Designing a minibinder for a DUF4402 domain-containing protein

An exposed strand edge poses a double chemical problem: its backbone needs hydrogen-bond partners, and the side chains of any incoming strand must suit the surface alongside it. The target here was a DUF4402 domain-containing protein from Marinobacter sp. X15-166B. All structures and outcomes below were computed, and none was measured.

Target sequence: MLIKHKAVSLAAGIALHAYVGAAYAADITIENTVALSFGSFAAGSGGTVTVSPEDVRSASGGVVLFPSATVIAAEFVVRGDRNASYTLELPANNSVKLTAPGAHMELKDFSSDIIRTSGPLTGFLVGGSQTHSIGATLVVGNGQPPGDYSGSFTVTVNYN

Starting binder, 63 residues: MSTATIPVRARLIDPDALFEYGPEELFELFMAEYEREFRSTDRERARAAYEELVRQARRARRR

This is the structural model for those sequences.
């Protein structure tokens, strides 16, 4: 019963705000559903490993890819008002590190499945939700120490 | 405004670990992962890639 009382009170407040011109939209939310994984590889003489938003892995330079069942792009769900638009912000190059004891690697070239010609990454909620996939490039040093590297990055959404 | 934190993982293997298995045993493990990762059953191309991996692992041990 308390949840129903709260919902009724919120509906009344929403109606009042609409009357005075204030839009009372549902809060936009974002939930990570799949972590980004670069899988397994050997550093060799160094280079990069890229995972695309389509789960395609590639390497450049002297990095040697070892087959791995765990390569996958990041995935998250945006929820909010039906058919609202929003801007997606991804991290700047070299602002995100993966770490292992005594070592780190940096990420760059974050990419999304959003198709754009110019300007910000704009997404659209369809019936109140939308899913996005995110890829990135991992910079691997010459002789990078072996180990399990981990880290995290932040994605941000704002209503337009 | 809303934000989410997305975890990221990578496993960087020690090239010396390639010598824990016999050569054909290791290739068959490689082949199984190759088919899964690259969606290809081309064993000739997979063996070329495997042999390059082994060469790079041997060179990395000297570096």
């Amino acid at each position: 019963m308390l949840i129903k009382h709260k919902a009724v009170s919120l509906a009344a407040g929403i109606a009042l705000h609409a009357y005075v011109g204030a839009a009372y939209a549902a809060d936009i939310t974002i939930e990570n559903t799949v972590a980004l994984s670069f899988g397994s590889f050997a550093a060799g003489s160094g280079g990069t490993v890229t995972v695309s938003p389509e789960d395609v892995r590639s390497a450049s330079g002297g990095v040697v890819l070892f087959p791995s069942a765990t390569v996958i792009a990041a995935e998250f769900v945006v929820r909010g008002d039906r058919n609202a638009s929003y801007t997606l912000e991804l991290p700047a190059n070299n602002s995100v590190k993966l770490t292992a004891p005594g070592a780190h690697m940096e990420l760059k070239d974050f990419s999304s499945d959003i198709i754009r010609t110019s300007g910000p990454l704009t997404g659209f909620l369809v019936g109140g939700s939308q899913t996005h996939s995110i890829g990135a490039t991992l910079v691997v040093g010459n002789g990078q120490p072996p180990g399990d590297y981990s880290g995290s990055f932040t994605v941000t959404v704002n209503y337009n | 405004m809303s934000t989410a934190t997305i975890p990221v993982r990578a496993r960087l293997i020690d090239p010396d670990a390639l010598f824990e298995y016999g050569p054909e045993e290791l290739f068959e493990l490689f082949m199984a992962e190759y088919e899964r990762e690259f969606r290809s059953t081309d064993r000739e191309r997979a063996r070329a890639a495997y042999e390059e991996l082994v060469r790079q692992a041997r060179r990395a041990r000297r570096r």

In the starting model, the binder's N-terminal strand ran between two target segments, hydrogen bonding with Gly147 to Val157 on one side and Leu36 to Phe41 on the other. Its helices lay against the target loop around Phe66. Each design was built on the current lead, initially this starting binder, and compared with it. Replaced residues always belong to the binder, and the partners they touch belong to the target.

The first design changed Ile13 to Leu, Glu37 to Asp and Gln56 to Arg. Ile13 had touched Ser40 and Phe66, Glu37 had hydrogen bonded to the backbone of Ser68 and Ala69, and Gln56 had rested on Val64. The predicted effect on binding was neutral, so the lead stayed. Leu13 added side-chain contact with Phe41, and Arg56 still met Val64. The shorter Asp37 lost the hydrogen bonds, which suggested they contributed little.

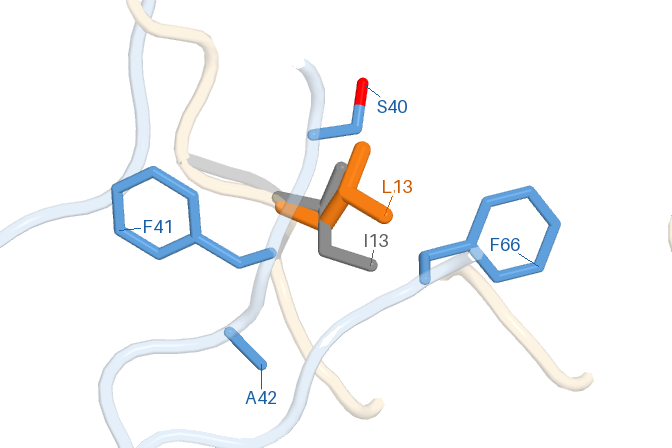
Ile13 to Leu near Ser40, Phe41 and Phe66, with the old side chain gray, the new one orange and target residues blue. Throughout, dashed lines are the polar contacts of just the one model drawn; a bond that most other predictions lack is treated as absent in the text.

Next came Ser2 to Asp, Arg9 to Leu and Arg11 to Gly. Ser2 had touched Ile28, Arg9 had bonded through its backbone, and Arg11 had formed a salt bridge with Asp148. Basically, predicted binding went nowhere. Asp2 hydrogen bonded to the Ile30 backbone and Leu9 reached Ser150. Gly11 gave up the salt bridge, but all three positions kept their backbone pairing, probably the more important interaction.

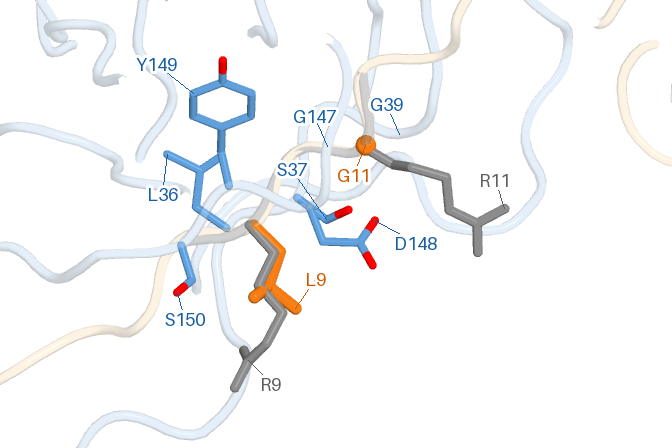
Arg9 to Leu and Arg11 to Gly near target Leu36, Asp148 and Ser150.

Another design combined Ala4 to Val, Glu37 to Asp, Gln56 to Ala and Arg63 to Ala. Ala4 had touched Ile30, Glu37 and Gln56 the Phe66 loop, and Arg63 nothing consistently. The computed verdict was no change. Val4 extended to Glu31 and Asn32, while the binder's Ile6 lost Val155, perhaps an even trade. Ala56 met Phe66, and Asp37 and Ala63 only grazed the target.

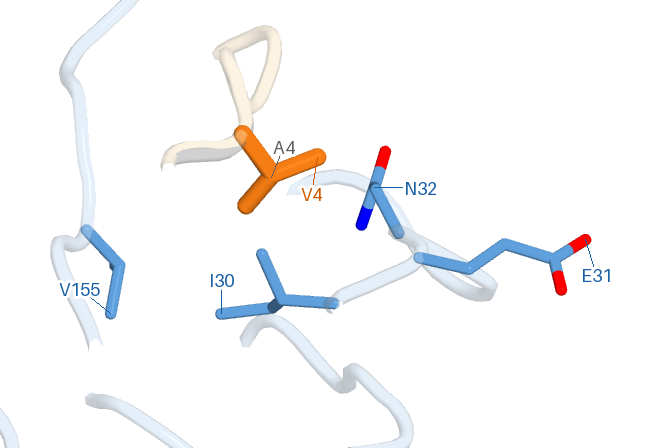
Ala4 to Val beside target Ile30, Glu31, Asn32 and Val155.

Ala4 to Ser, Pro7 to Asp and Phe30 to Tyr altered residues that had lain against Ile30, Ala35 and Pro67, respectively. Modelled engagement was comparable to the current lead. Ser4 kept Ile30, Asp7 lost Ala35 while retaining its backbone bond, and Tyr30 added Phe66. These positions seemed to tolerate extra polarity.

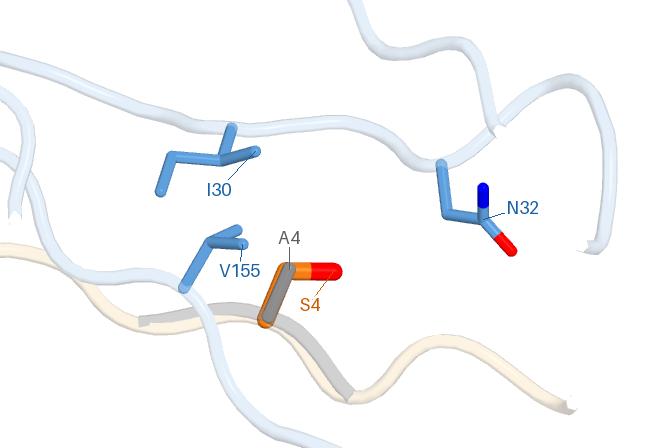
Ala4 to Ser beside target Ile30, Asn32 and Val155.

Ala10 to His, Arg11 to Tyr and Phe30 to His followed. Ala10 had touched Phe41, Arg11 had met Ser40 and Asp148, and Phe30 had met Pro67. Introducing them lowered predicted binding sharply. No reliable complex emerged, so there were no contacts to explain the loss. A polar ring at position 10 may have suited its nonpolar surroundings poorly, though the other replacements could have contributed.

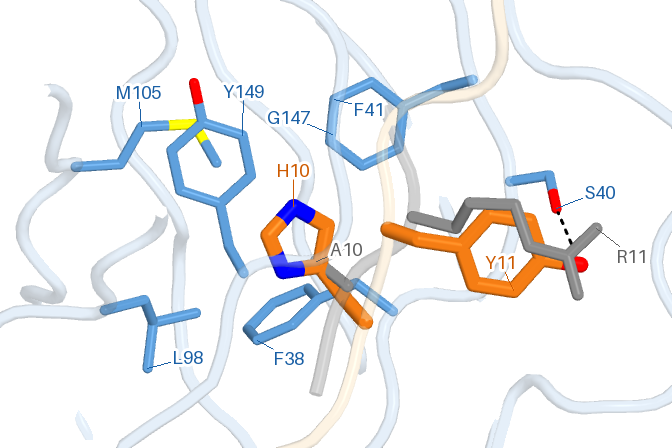
Ala10 to His and Arg11 to Tyr near target Phe38, Phe41 and Tyr149.

Ala4 to Leu, Arg9 to Asn and Ala10 to Tyr all fell in the strand, where the alanines had touched Ile30 and Phe41 and Arg9 had paired with Leu36 and Phe38. The prediction was strongly unfavorable. Again the binder could not be placed with confidence. A ring at position 10 was the shared suspect, although Leu4 and Asn9 were not cleared.

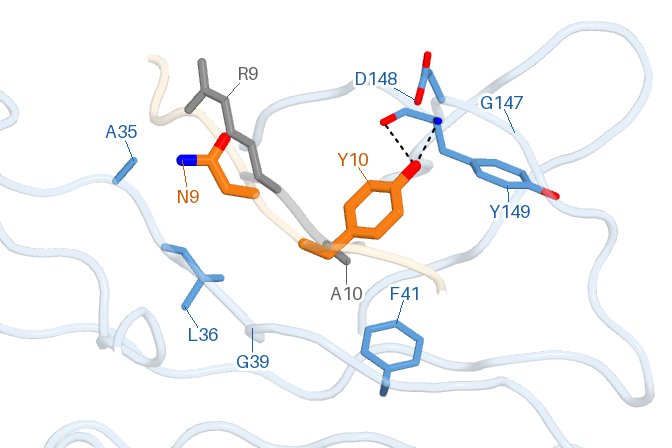
Ala10 to Tyr and Arg9 to Asn near target Leu36, Phe41 and Tyr149.

Thr5 to Val and Gln56 to Tyr replaced one residue that skimmed Asn32 and Ser152 to Thr154, and another that touched Val64. Together they moved predicted binding neither up nor down. Val5 remained marginal, and Tyr56 shifted to Ala42 and Gly44. Position 56 appeared to accommodate very different side chains.

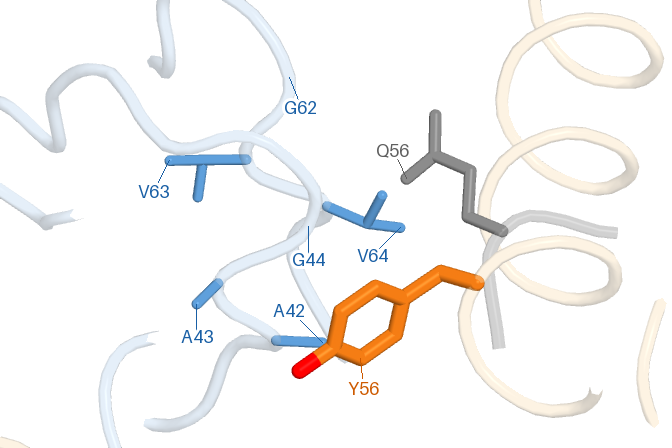
Gln56 to Tyr near target Ala42, Gly44 and Val64.

The next replacements were Ser2 to Val, Glu33 to Val, Glu37 to Phe and Gln56 to Leu. Ser2 had met Ile28, Glu37 and Gln56 the Phe66 loop, and Glu33 no regular partner. With these introduced, the verdict for predicted binding was no change. Val2 added Ile30, but the other three made no lasting contact, so their added hydrophobicity probably went unused.

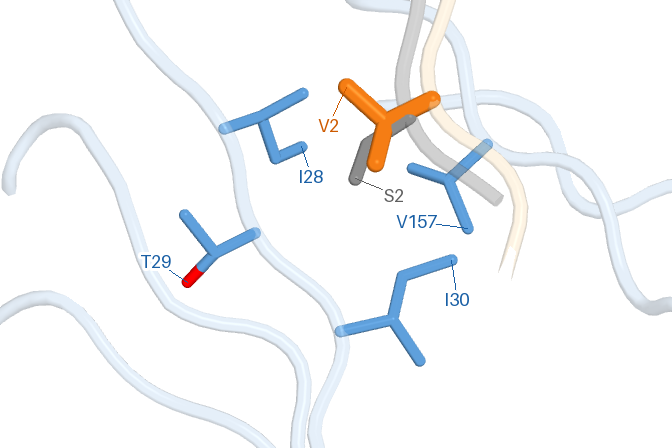
Ser2 to Val beside target Ile28, Thr29, Ile30 and Val157.

Pro7 to Leu, Ala10 to Trp and Leu53 to Val changed the residues touching Ala35, Phe41, and Val64 with Phe66, respectively. Computed engagement fell far below the current lead. The model gave no trustworthy arrangement. Tryptophan may have been too bulky between the paired strands, but its effect was not isolated.

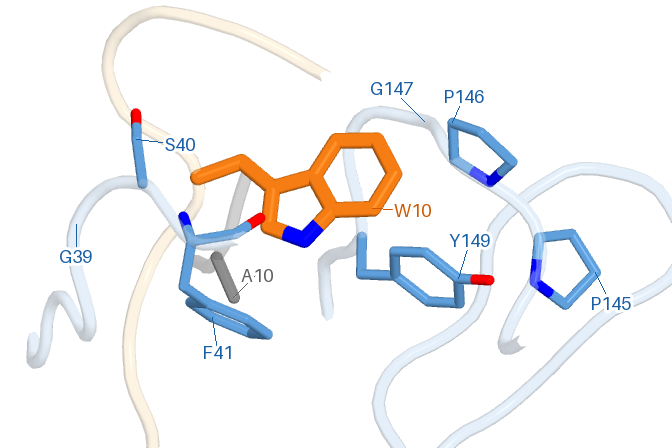
Ala10 to Trp, laid onto the earlier design's pose, near target Phe41 and Tyr149.

Ile6 to Thr came with Asp14 to Arg and Glu33 to Leu. Ile6 had sat among Asn32, Ala74, Phe76, Phe153 and Val155, Asp14 had touched Pro146, and Glu33 had been free. Introducing them left predicted binding intact. Thr6 lost Ala74 and Val155 but hydrogen bonded to Asn32, possibly in compensation. Arg14 kept Pro146 despite the reversed charge, and Leu33 reached Pro67.

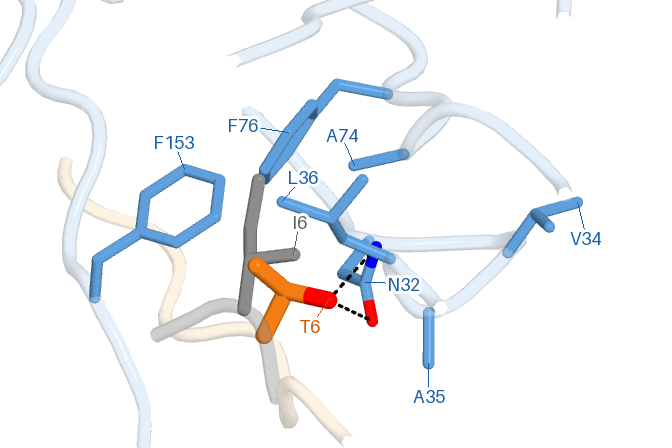
Ile6 to Thr among target Asn32, Ala74, Phe76 and Phe153.

Ala10 to Asn, Arg11 to Glu and Leu12 to Lys altered consecutive residues. Ala10 had touched Phe41, Arg11 had paired with Asp148, and Leu12 had nestled among Phe41, Met105, Pro146 and Tyr149. The modelled result was highly unfavorable, and no dependable pose was found. Plausibly, Asn10 and Lys12 brought polar groups into nonpolar sites, while Glu11 faced a like charge.

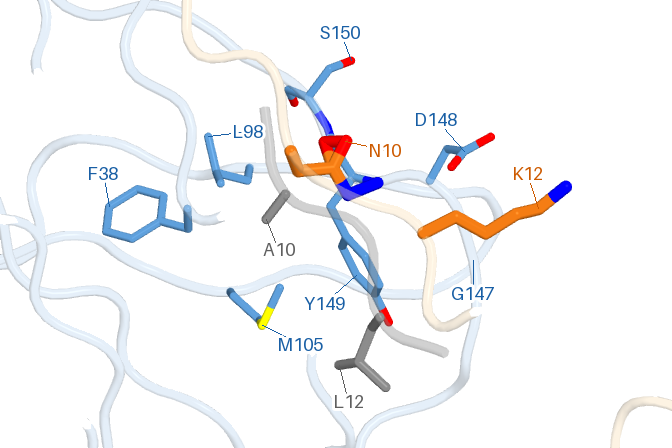
Ala10 to Asn and Leu12 to Lys near target Phe38, Met105 and Tyr149.

Glu37 to Asp was then joined by Ala46 to Phe, Tyr50 to Phe and Leu53 to Ala. Glu37 had bonded to Ser68 and Ala69, Leu53 had covered Val64 and Phe66, and the other two had lacked stable partners. Basically, these pushed predicted binding upward, and this became the current lead. Phe46 met Pro67, Phe50 met Phe66 and Pro67, and Asp37 touched Thr70. Ala53 kept Phe66, which the binder's Val54 and Ala57 now also reached. Trimming position 53 may have let the helix settle around this nonpolar loop, though the credit belonged to the set.

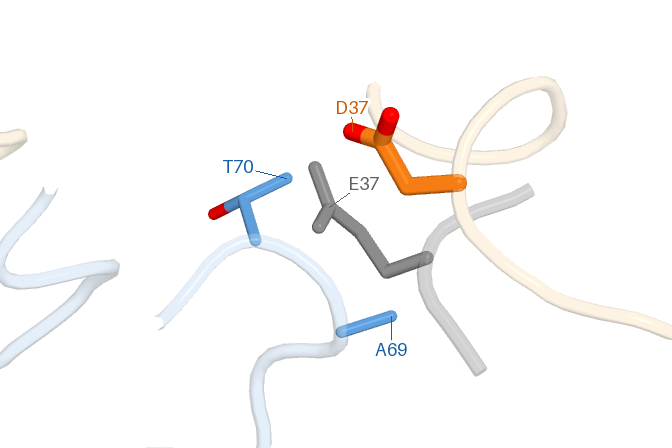
Glu37 to Asp near target Ala69 and Thr70, with the old binder laid onto the new pose.

On that lead came Ala4 to Val, Ile13 to Leu and Ala57 to Val. Ala4 had touched Ile30, Ile13 had met Ser40 to Ala42 and Phe66, and Ala57 had met Phe66. The computed verdict was improvement, and all three were carried forward. Val4 again added Glu31 and Asn32, Leu13 lost Ala42, and Val57 spanned Val64 and Phe66. Since Val4 and Leu13 had appeared in neutral designs, Val57 was a plausible but unproven source of the gain.

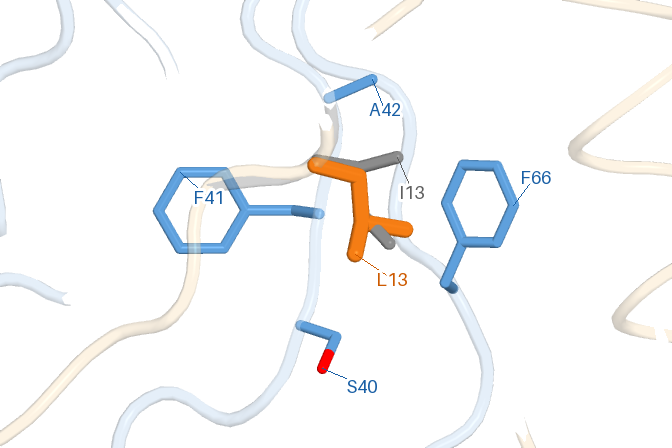
Ile13 to Leu beside target Ser40, Phe41, Ala42 and Phe66.

Val8 to Ala, Tyr34 to Asp and the binder's Phe38 to Asn came next. Val8 had lain among the target's Leu36, Phe38, Leu98, Leu107 and Phe153, Tyr34 had brushed Ser40 and Thr70, and the binder's Phe38 had touched Ala69. Predicted engagement was reduced relative to the current lead, which was kept. Ala8 lost the target's Phe38, Leu98 and Leu107, probably leaving a hydrophobic pocket underfilled. Asp34 stayed peripheral and Asn38 lost contact, which may also have mattered.

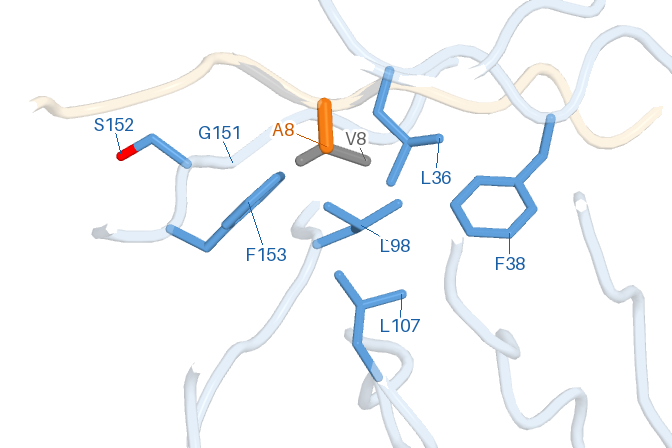
Val8 to Ala among target Leu36, Phe38, Leu98, Leu107 and Phe153.

Ala10 to Leu was paired with Pro15 to Glu. Ala10 had touched Phe38 and Phe41 in this lead, while Pro15 had no steady partner. Introducing them raised predicted binding, making this the current lead. Leu10 additionally reached Met105, Leu138 and Tyr149, and Glu15 touched Ala42 and hydrogen bonded to the backbone of Ala43 and Gly44. Either could have helped. Position 10 apparently had room for a flexible aliphatic chain, so the earlier losses, if they arose there, reflected shape or polarity more than size alone.

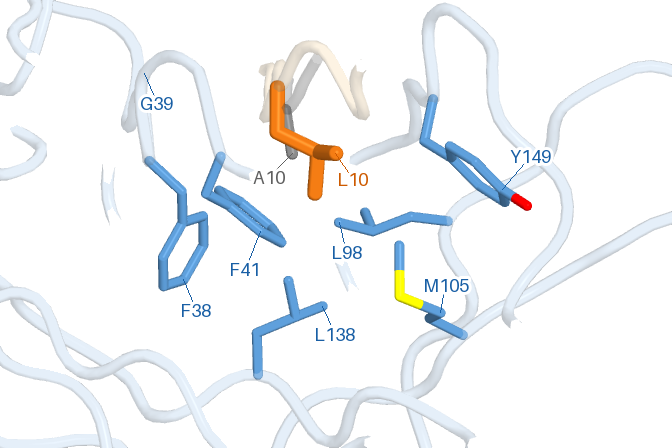
Ala10 to Leu among target Phe38, Phe41, Met105, Leu138 and Tyr149.

Leu10 to Arg and Leu12 to Ser replaced the occupant of that pocket and its neighbor against Phe41 to Ala43, Gln144, Pro146 and Tyr149. The prediction was severely unfavorable, and the lead stood. Arg10 kept the leucine's partners and added Leu98, but burying its charge was probably costly. The small Ser12 also lost Ala42, Ala43 and Gln144.

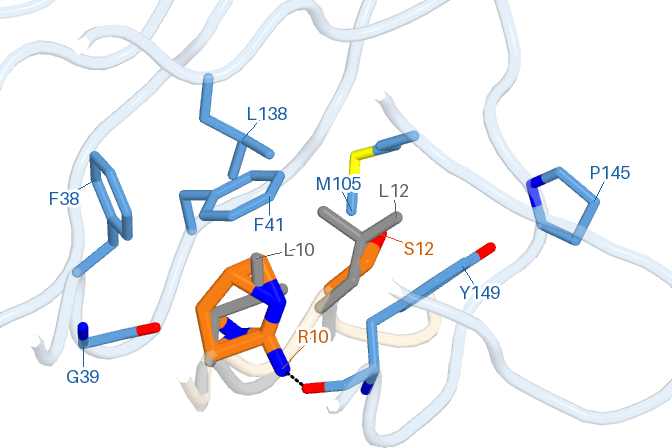
Leu10 to Arg and Leu12 to Ser near target Phe41, Met105, Leu138 and Tyr149.

Thr3 to Met, Val8 to Ile, Phe50 to Leu and Val57 to Phe were tried together. Thr3 had been marginal, Val8 had filled its pocket, Phe50 had covered Phe66 and Pro67, and Val57 had met Val64 and Phe66. Basically, they pushed predicted binding steeply downward. Met3 touched Thr154 and Leu50 kept its partners, but Ile8 lost Leu107, Phe57 lost Val64, and the binder's Glu35 lost hydrogen bonds to Ser68 and Ala69. Altered shapes may have disturbed a close fit, although these contacts did not clearly explain so large a drop.

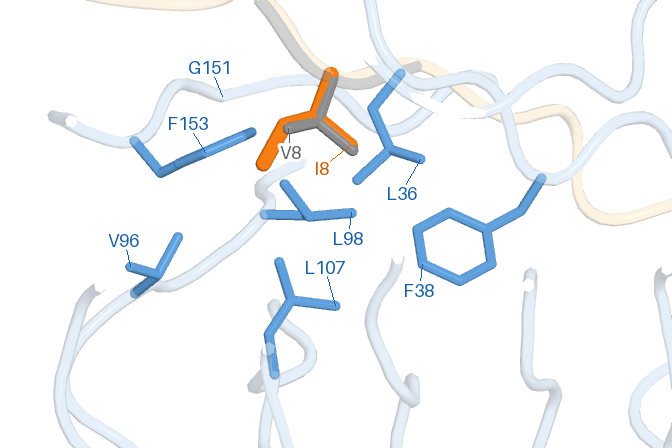
Val8 to Ile among target Leu36, Phe38, Leu98, Leu107 and Phe153.

The best design was therefore the lead that had gained Leu10 and Glu15, while retaining Val4, Leu13, Asp37, Phe46, Phe50, Ala53 and Val57. It was predicted to bind far better than the start, with a confidently modelled interface.

Final sequence: MSTVTIPVRLRLLDEDALFEYGPEELFELFMAEYERDFRSTDRERFRAAFEEAVRQVRRARRR

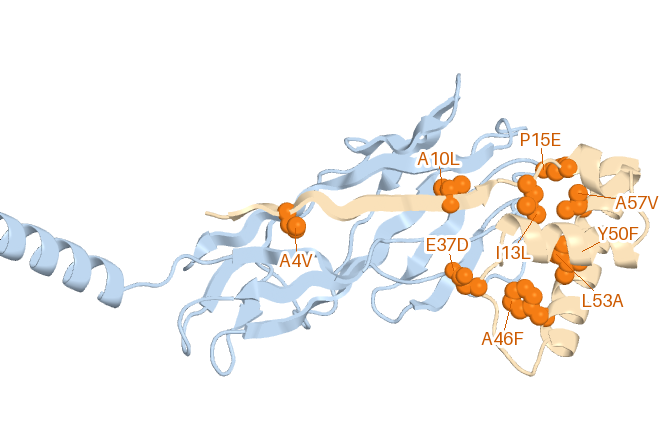
The whole final complex, with the target pale blue, the binder pale orange and side chains that differ from the start as orange spheres.

Overall, the predictions favored a binder strand hydrogen bonded along both edges, with aliphatic side chains at positions 8, 10 and 12: valine toward the target's Leu98 and Leu107, leucine toward Met105 and Leu138, and leucine toward Phe41 and Pro146. Smaller residues sufficed at position 4, and isoleucine or threonine at 6. They also favored Glu15 beside the target backbone at Ala43 and Gly44, and a nonpolar helix face around target Val64, Phe66 and Pro67, built from Phe46, Phe50, Ala53 and Val57. Binder positions 37 and 56 were permissive, and the Asp148 salt bridge seemed dispensable. The features to avoid, all inferred from grouped replacements, were rings or polar groups at 10, polar or charged residues at 12, and shrinking or enlarging Val8.